Mutational analysis of a nanobody designed against an Ig-like domain-containing protein

The target was an Ig-like domain-containing protein from Laurasiatheria.

Target sequence: AGIRLTRPSLPALCLSRALHAQHGVLPRPSIWAEPGPVIPWGQPVNIVCQGPAESATFRLEKKGTSSYKDEENPGQETQARFTIAKVDEDTAGLYHCRYHTYASWSEPSEDLKLEVTGEDR

Starting nanobody, numbered sequentially rather than by an antibody scheme: QVQLVESGGGLVQAGGSLTLSCVASGRTDDIYITGWFRQAPGKEREFVAAILWSAGRTNYADSVKGRFTISRDDAKNTVYLQMNSLKPEETAVYYCAAIARSPSHGSGGEYDYWGQGTQVTVSS

Computed backbone of the complex, before any changes:
């Protein structure tokens, strides 16, 4: 049924709409910023990723880079909080998150755009 | 790097039991998750079960819940898959795989290390 769609680990083999189509359509995680997505220079922000309690790991990714941060979920938490203690010019950009099901990664969340305001110090 | 070697496959009657072993060597302190996958002839490889090394949490494909148990022996760097009440459709090559904390290529969180597989044949 729900067949896994191509990503670089290519080819695959068969699919779209289906695999099975199945399997595999995990719900996308939710993502947001606390206190919000526009943050003054030097202030903290939490980026929150929400997914199923059965998630093994939550991953935060920044678009345009190869870097990521993982938060292991040894309990049954539905949220991971990724703290940036003092935002700076490198903090701005587009972020998304994923969770790992022990079998594979979920599709990414919607993009979260972080903006940093104010002057550098 | 991590090397994985499976053993314990063989021929078993439907309804029977079999235990597979996966011995890890090399940089075993870097292992995050170890899982079992299987591939029947003409089908895509599918997830069976996995265990988180640090906390021992496990996860199972729906088709095997209640019949298969994954476990780990730290002293031997070995992960086991106990398979009970086996069905003919579970005939497949079973692969041990691991996710390392330090990625060897690309990003972490991928099953980058795989054994050569062990054949399980369940007769009617």
């Amino acid at each position: 049924a729900g067949i896994r769609l191509t990503r670089p680990s290519l080819p695959a083999l068969c699919l779209s709409r289906a695999l099975h189509a199945q399997h595999g359509v995990l719900p996308r995680p939710s993502i947001w910023a606390e206190p919000g997505p526009v943050i003054p220079w030097g202030q903290p922000v939490n980026i929150v990723c929400q997914g199923p309690a059965e998630s093994a790991t939550f991953r935060l990714e920044k678009k345009g880079t190869s870097s990521y941060k993982d938060e292991e979920n040894p309990g049954q938490e539905t949220q991971a909080r990724f703290t940036i203690a003092k935002v700076d010019e490198d903090t701005a950009g587009l972020y998304h998150c994923r969770y790992h099901t022990y079998a594979s990664w979920s599709e990414p969340s919607e993009d979260l755009k972080l903006e940093v305001t104010g002057e550098d110090r | 790097q991590v090397q994985l070697v499976e053993s314990g496959g063989g021929l078993v009657q439907a309804g029977g039991s079999l235990t597979l072993s996966c011995v890890a060597s090399g940089r075993t302190d870097d292992i995050y998750i170890t899982g079992w996958f299987r591939q029947a002839p003409g089908k895509e490889r599918e997830f069976v079960a996995a265990i988180l090394w640090s906390a021992g949490r496990t996860n199972y494909a729906d088709s095997v819940k209640g019949r298969f148990t994954i476990s780990r022996d730290d002293a031997k760097n070995t992960v086991y898959l106990q398979m009970n009440s086996l069905k003919p459709e579970e005939t497949a090559v079973y692969y041990c795989a691991a996710i390392a904390r330090s990625p060897s290529h690309g990003s972490g969180g991928e099953y980058d290390y795989w054994g050569q597989g062990t054949q399980v044949t369940v007769s009617s």

All structures and effects on binding were model predictions, presumably reasonable estimates, and none was measured.

The A50L variant was predicted to lose much of its affinity for the target. Ala50, in the nanobody's CDR2, had packed against Tyr102 in a target loop. With leucine the complex could not be modelled reliably, which suggested too little room beside that ring for a larger side chain.

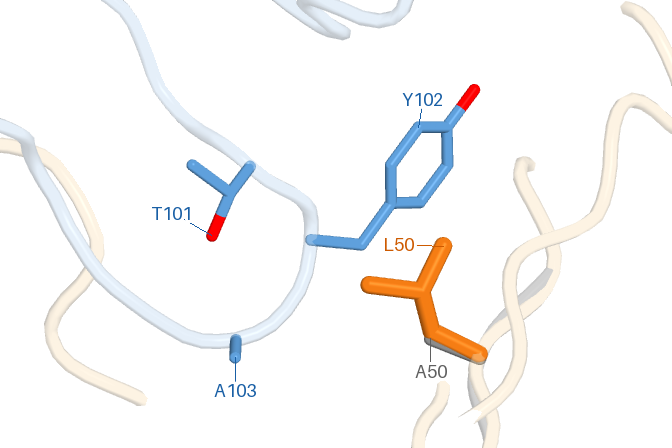
A50L laid onto the earlier design's pose near target Thr101, Tyr102 and Ala103, with the old side chain gray, the new one orange and target residues blue. Dashes in these pictures mark polar contacts in a single prediction; the description keeps to bonds found in a majority of the models.

With the starting design as the baseline, G108Q lowered predicted affinity. The backbone of Gly108, in CDR3, had hydrogen bonded to target Arg59 and Tyr68. Glutamine kept the bond to Arg59 but exchanged Tyr68 for target Trp105, perhaps because it could not adopt the same backbone shape as glycine.

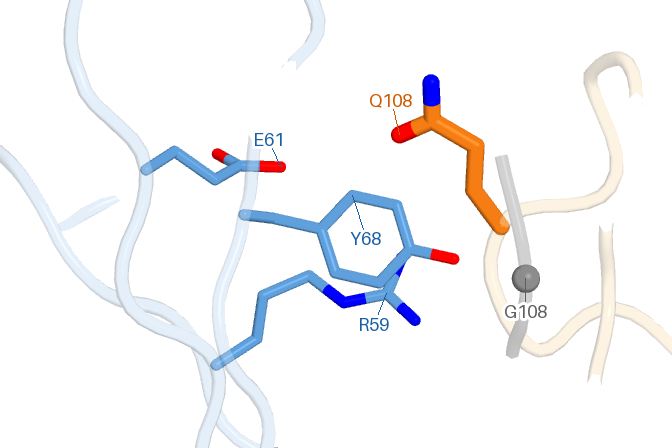
G108Q with target Arg59, Glu61 and Tyr68.

There was reason to expect that Y32V/I33R would make binding much weaker. In CDR1, Tyr32 had hydrogen bonded to target Thr57 and the Ala56 backbone and rested against Glu72, while Ile33 had contacted target Tyr102. The variant had no dependable binding pose. It removed a hydrogen-bonding group and put a charge at a nonpolar contact, but this variant could not separate the two effects.

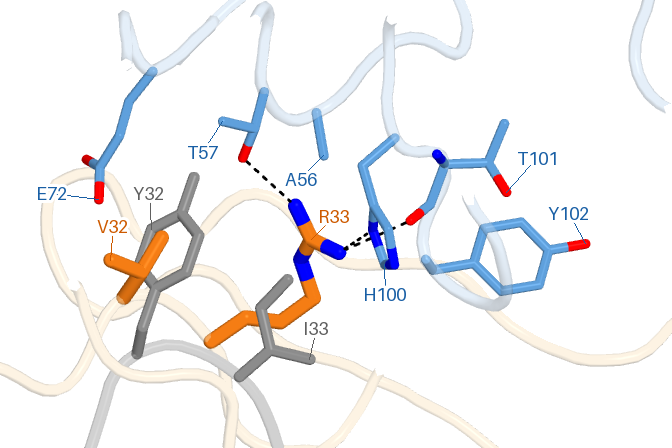
Y32V/I33R with target Ala56, Thr57, Glu72, His100 and Tyr102.

Y111K greatly weakened predicted binding. Tyr111, in CDR3, had both packed against target Tyr102 and hydrogen bonded to its backbone. No reliable complex was obtained with lysine, whose flexible, charged side chain probably could not reproduce that pair of interactions.

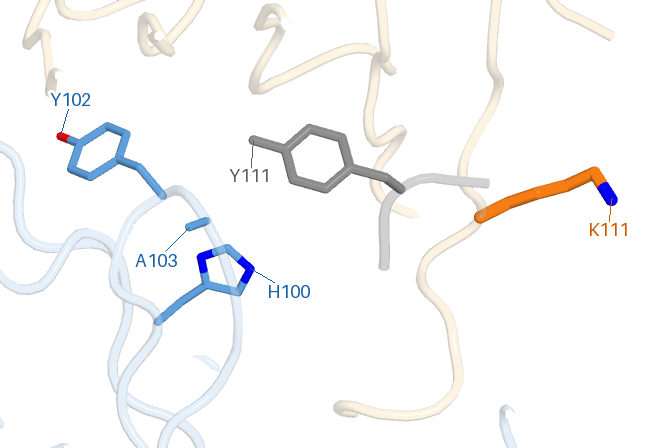
Y111K laid onto the earlier design's pose near target His100, Tyr102 and Ala103.

The Y32H/A50L variant was predicted to suffer a large loss of affinity. It altered both the CDR1 contact with target Ala56, Thr57 and Glu72 and the CDR2 contact with target Tyr102, and its placement on the target was uncertain. Because A50L alone had been similarly damaging, little could be learned about histidine at position 32.

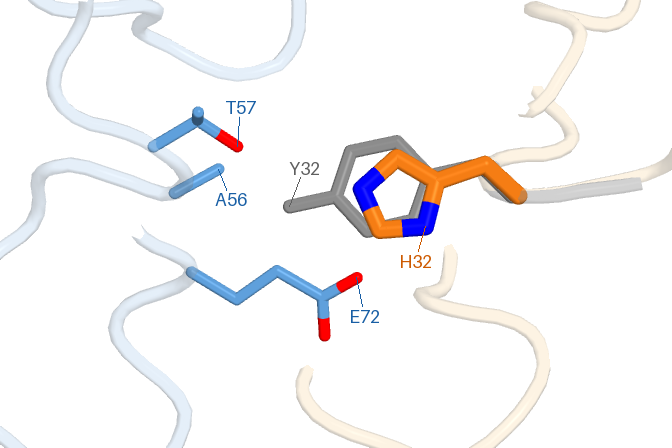
Y32H laid onto the earlier design's pose near target Ala56, Thr57 and Glu72.

Relative to the starting design, Y111F sharply lowered predicted affinity and left no trustworthy pose. Phenylalanine retained the ring that had lain against target Tyr102 but lacked the hydroxyl. Together with the lysine result, this suggested that a ring alone was insufficient and that the hydrogen bond to the target backbone mattered.

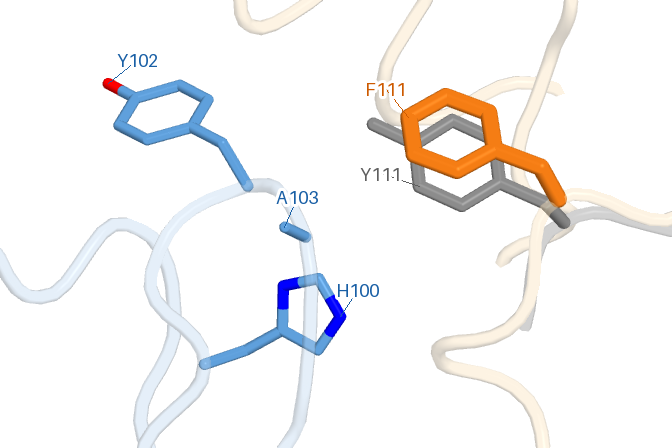
Y111F with target His100, Tyr102 and Ala103.

S107M was expected to make binding neither stronger nor weaker. Methionine preserved the contact of this CDR3 position with target Tyr68 and added a backbone hydrogen bond to target Arg59. The pose shifted, so that nanobody Ser54 gained a hydrogen bond to target Glu72 while Gly108 lost its bond to target Tyr68. These changes may have offset one another, and the mutation was not retained.

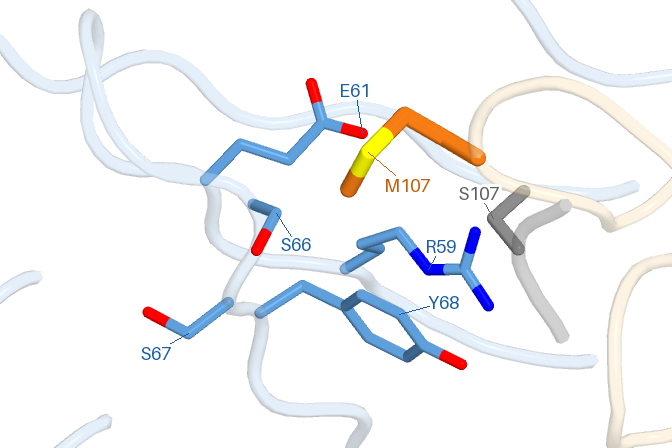
S107M with target Arg59, Glu61 and Tyr68.

E110I weakened predicted binding. Both glutamate and isoleucine at this CDR3 position only grazed target Trp105, so the hydrophobic side chain gained no real packing. Nearby, nanobody Gly108 lost its backbone bond to target Tyr68, but S107M had tolerated the same loss, and the contacts did not fully explain the result.

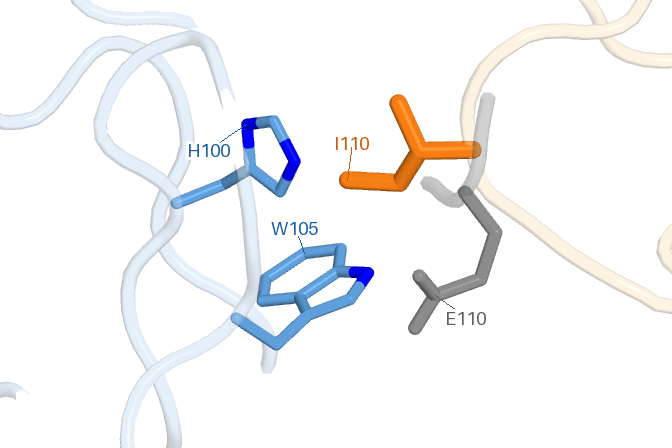
E110I with target His100 and Trp105.

The I33R variant was predicted to lose much of its affinity, and no credible pose emerged. A long, charged side chain probably suited the contact with target Tyr102 far less well than the compact, nonpolar isoleucine. This mutation was therefore enough to account for the Y32V/I33R result, leaving the effect of valine unknown.

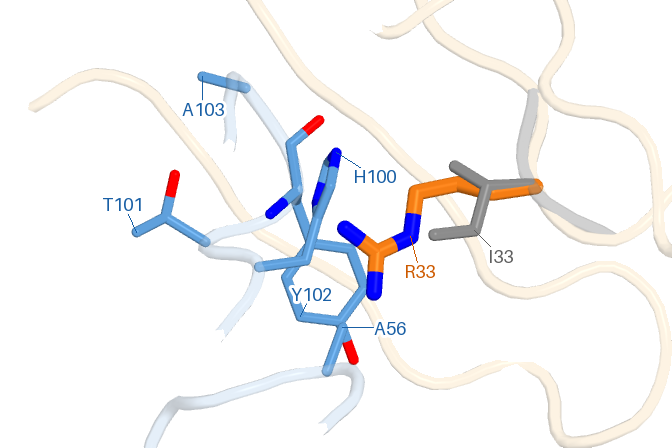
I33R laid onto the earlier design's pose near target Ala56, His100 and Tyr102.

With the starting design still the baseline, G109N lowered predicted affinity. The backbone of Gly109, in CDR3, had hydrogen bonded to target His100 and Trp105. Asparagine only packed against Trp105, which apparently did not compensate for the lost bonds.

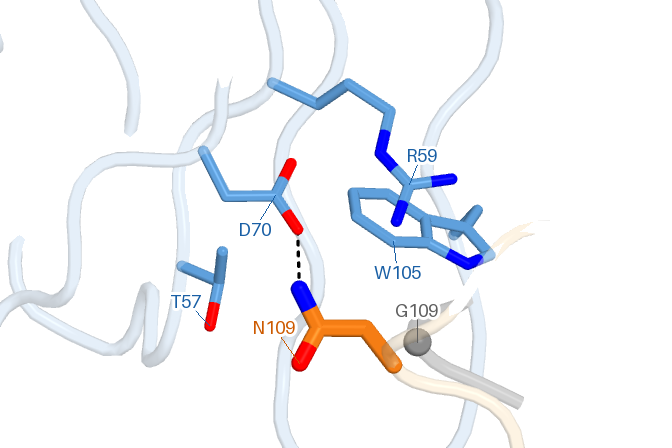
G109N with target Thr57, Arg59, Asp70 and Trp105.

There was reason to expect much weaker binding from A50K. Lysine replaced the methyl group that had touched target Tyr102, and the complex again could not be placed with confidence. Since nonpolar leucine and charged lysine had the same effect, size was the likeliest constraint at position 50.

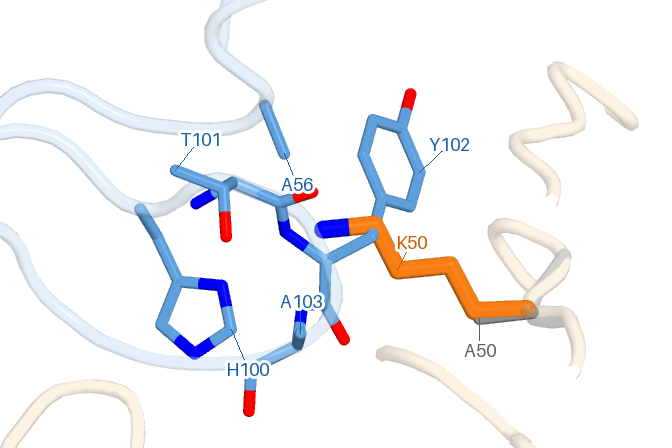
A50K laid onto the earlier design's pose near target His100, Tyr102 and Ala103.

I99L strengthened predicted binding. Ile99, in CDR3, had only brushed target His100, whereas leucine packed against both His100 and Trp105. Elsewhere, nanobody Tyr32 exchanged its bond to the target Ala56 backbone for one to Asp70 and settled against Thr57. Nanobody Ser54 gained a hydrogen bond to target Glu72, and Gly108 lost its bonds to target Arg59 and Tyr68. The gain could have come from closer aliphatic packing on the two rings, from the wider rearrangement, or from both. This variant became the best design so far.

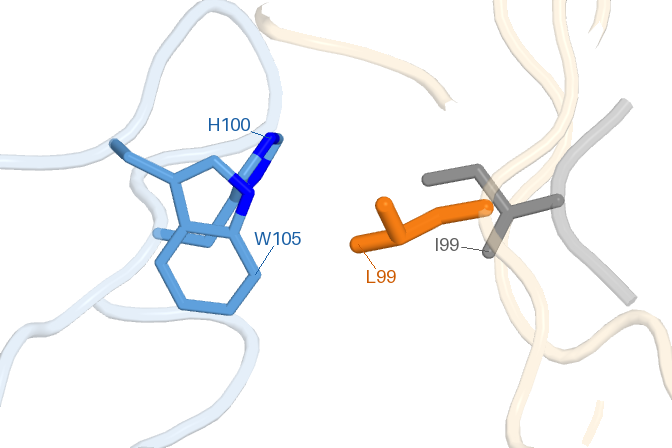
I99L with target His100 and Trp105.

The D112S variant, built on I99L, was predicted to lose affinity. Neither aspartate nor serine at this CDR3 position made a consistent contact with the target. Nanobody Tyr32 and Tyr111 gained packing on target Asp70 and Ala103, respectively, but Leu52 lost contact with target Pro74 and Tyr102, and Glu110 lost a backbone bond to target His100. The effect was presumably indirect, perhaps through the shape of CDR3.

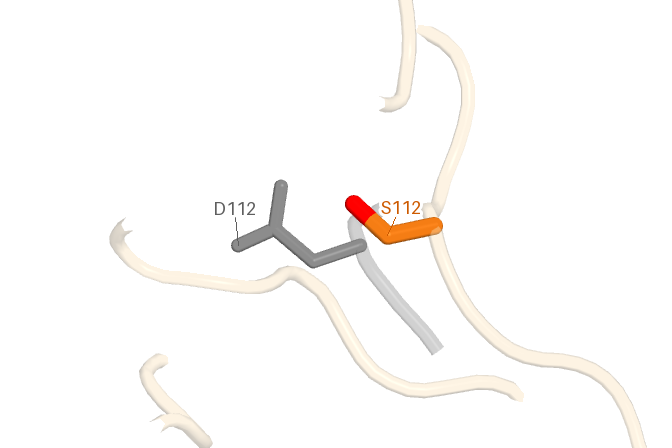
D112S, with no target residue close enough to be drawn.

Against the best design so far, I33L/R57I raised predicted affinity. In that design, Ile33 had only lightly touched target Ala56, His100 and Tyr102, whereas leucine packed against Ala56 and Tyr102. In CDR2, Arg57 had hydrogen bonded to the backbone of target Ala53, Ser55, Asn73 and Gly75 and lain against Pro74 and Gly75. Isoleucine kept only the Pro74 contact. Nanobody Tyr32 also gained packing on target Asp70, while Leu52 left target Tyr102. Better nonpolar fit may have outweighed the lost hydrogen bonds, but neither mutation could be credited separately. Both were carried forward with I99L.

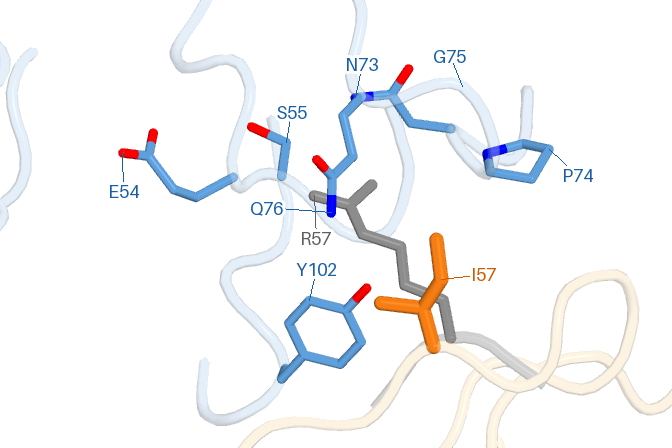
R57I with target Ser55, Asn73, Pro74 and Gly75.

L99Y was expected to make binding far weaker. Leucine had fitted against target His100 and Trp105, and with tyrosine no reliable binding mode was found. The larger, more rigid aromatic side chain was probably too bulky for that space.

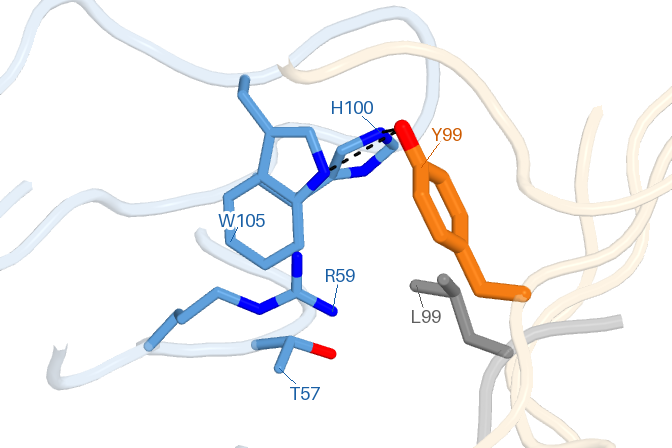
L99Y with target Thr57, Arg59, His100 and Trp105.

G109P left predicted binding essentially unchanged. In the best design so far, Gly109 made only marginal contact with target Trp105, and so had less to lose than when asparagine was tested. Proline formed a backbone-to-backbone hydrogen bond with Trp105, while nanobody Glu110 lost its bond to that residue's backbone and framework Phe37 gained contact with target Ala103. The exchange appeared roughly even, and glycine was kept.

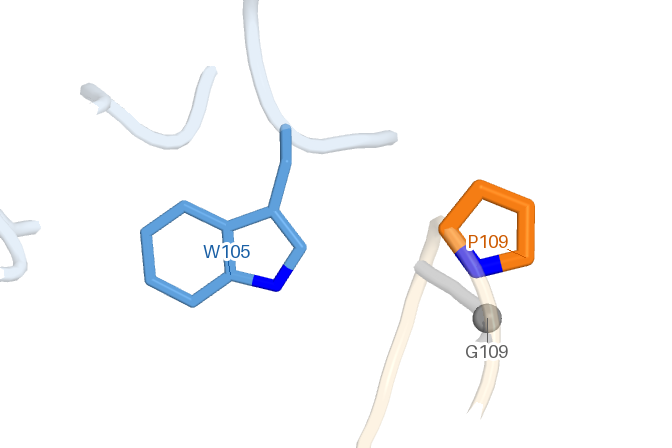
G109P with target Trp105.

The L99I variant, a reversion, was predicted to keep the affinity of the best design so far. Isoleucine now packed against target His100 and Trp105, as leucine did, and nanobody Ser102 gained a backbone hydrogen bond to target Tyr68. The earlier advantage of leucine thus seemed to depend on the surrounding sequence or pose, with either aliphatic side chain fitting here. Leucine was retained.

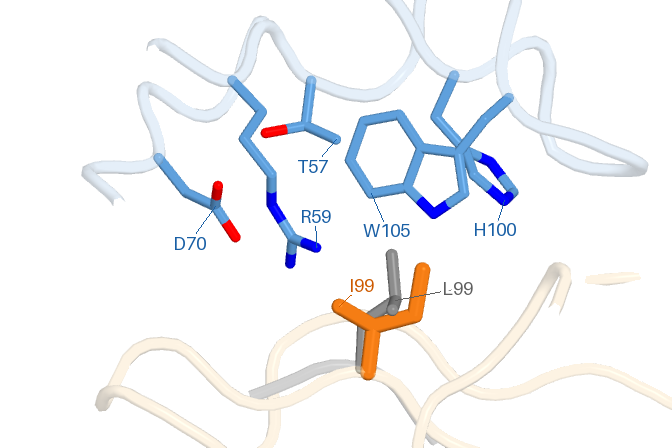
L99I with target Thr57, Arg59, His100 and Trp105.

With the best design so far as the baseline, Y32L raised predicted affinity. Tyr32 had hydrogen bonded to target Thr57 and Asp70 and packed against both of them and Glu72. Leucine gave up the hydrogen bonds and the Thr57 contact but stayed against Asp70 and Glu72. Nanobody Leu33 gained packing on target His100, and the Ala100 backbone gained a hydrogen bond to target Arg59. The smaller side chain may have let CDR1 and CDR3 settle closer to the target, and the mutation was kept.

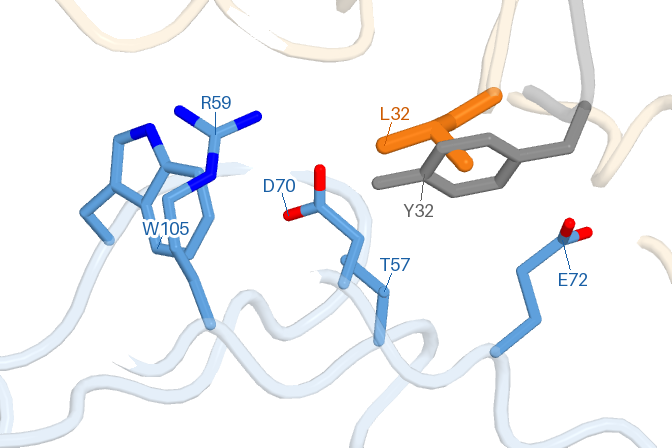
Y32L with target Thr57, Arg59, Asp70 and Glu72.

The best design overall was Y32L/I33L/R57I/I99L. It had a confidently modelled interface and was predicted to bind far more strongly than the starting nanobody.

Final sequence: QVQLVESGGGLVQAGGSLTLSCVASGRTDDILLTGWFRQAPGKEREFVAAILWSAGITNYADSVKGRFTISRDDAKNTVYLQMNSLKPEETAVYYCAALARSPSHGSGGEYDYWGQGTQVTVSS

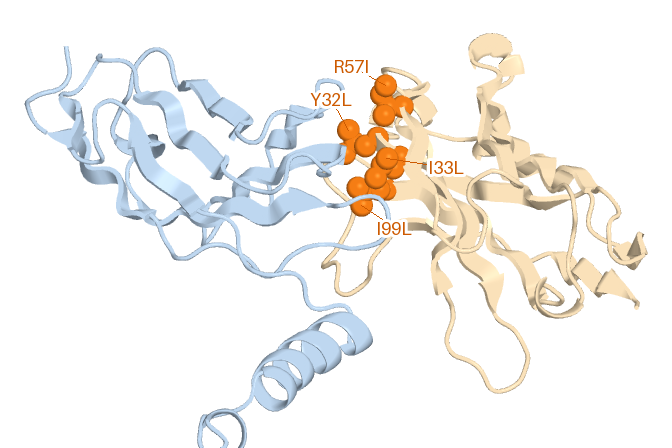
The final complex, with the target pale blue, the nanobody pale orange and the side chains that differ from the start shown as orange spheres.

Overall, the predictions favored a close, largely nonpolar fit around the target loop from His100 to Trp105. Target Tyr102 was central, contacted by nanobody Leu33, Phe47, Ala50, Asn59 and Tyr111. This region favored an aliphatic side chain at nanobody position 33, a small one at 50 and tyrosine, with its hydroxyl, at 111. Leucine or isoleucine at 99 suited target His100 and Trp105. At the neighboring patch, leucine was preferred to tyrosine at nanobody position 32, against target Asp70 and Glu72, and Ile57 joined Leu52 and Ala55 on target Pro74. Target Glu72 also made a hydrogen bond with nanobody Ser54 and a salt bridge with Arg101, although neither position was mutated.

The predictions most strongly disfavored larger residues at nanobody position 50, arginine at 33, tyrosine at 99 and replacement of Tyr111. Smaller penalties attended glutamine at 108, asparagine at 109, isoleucine at 110 and serine at 112, which suggested care even with CDR3 residues that make little direct contact. The favored designs gave up several hydrogen bonds and placed medium-sized aliphatic side chains against the target.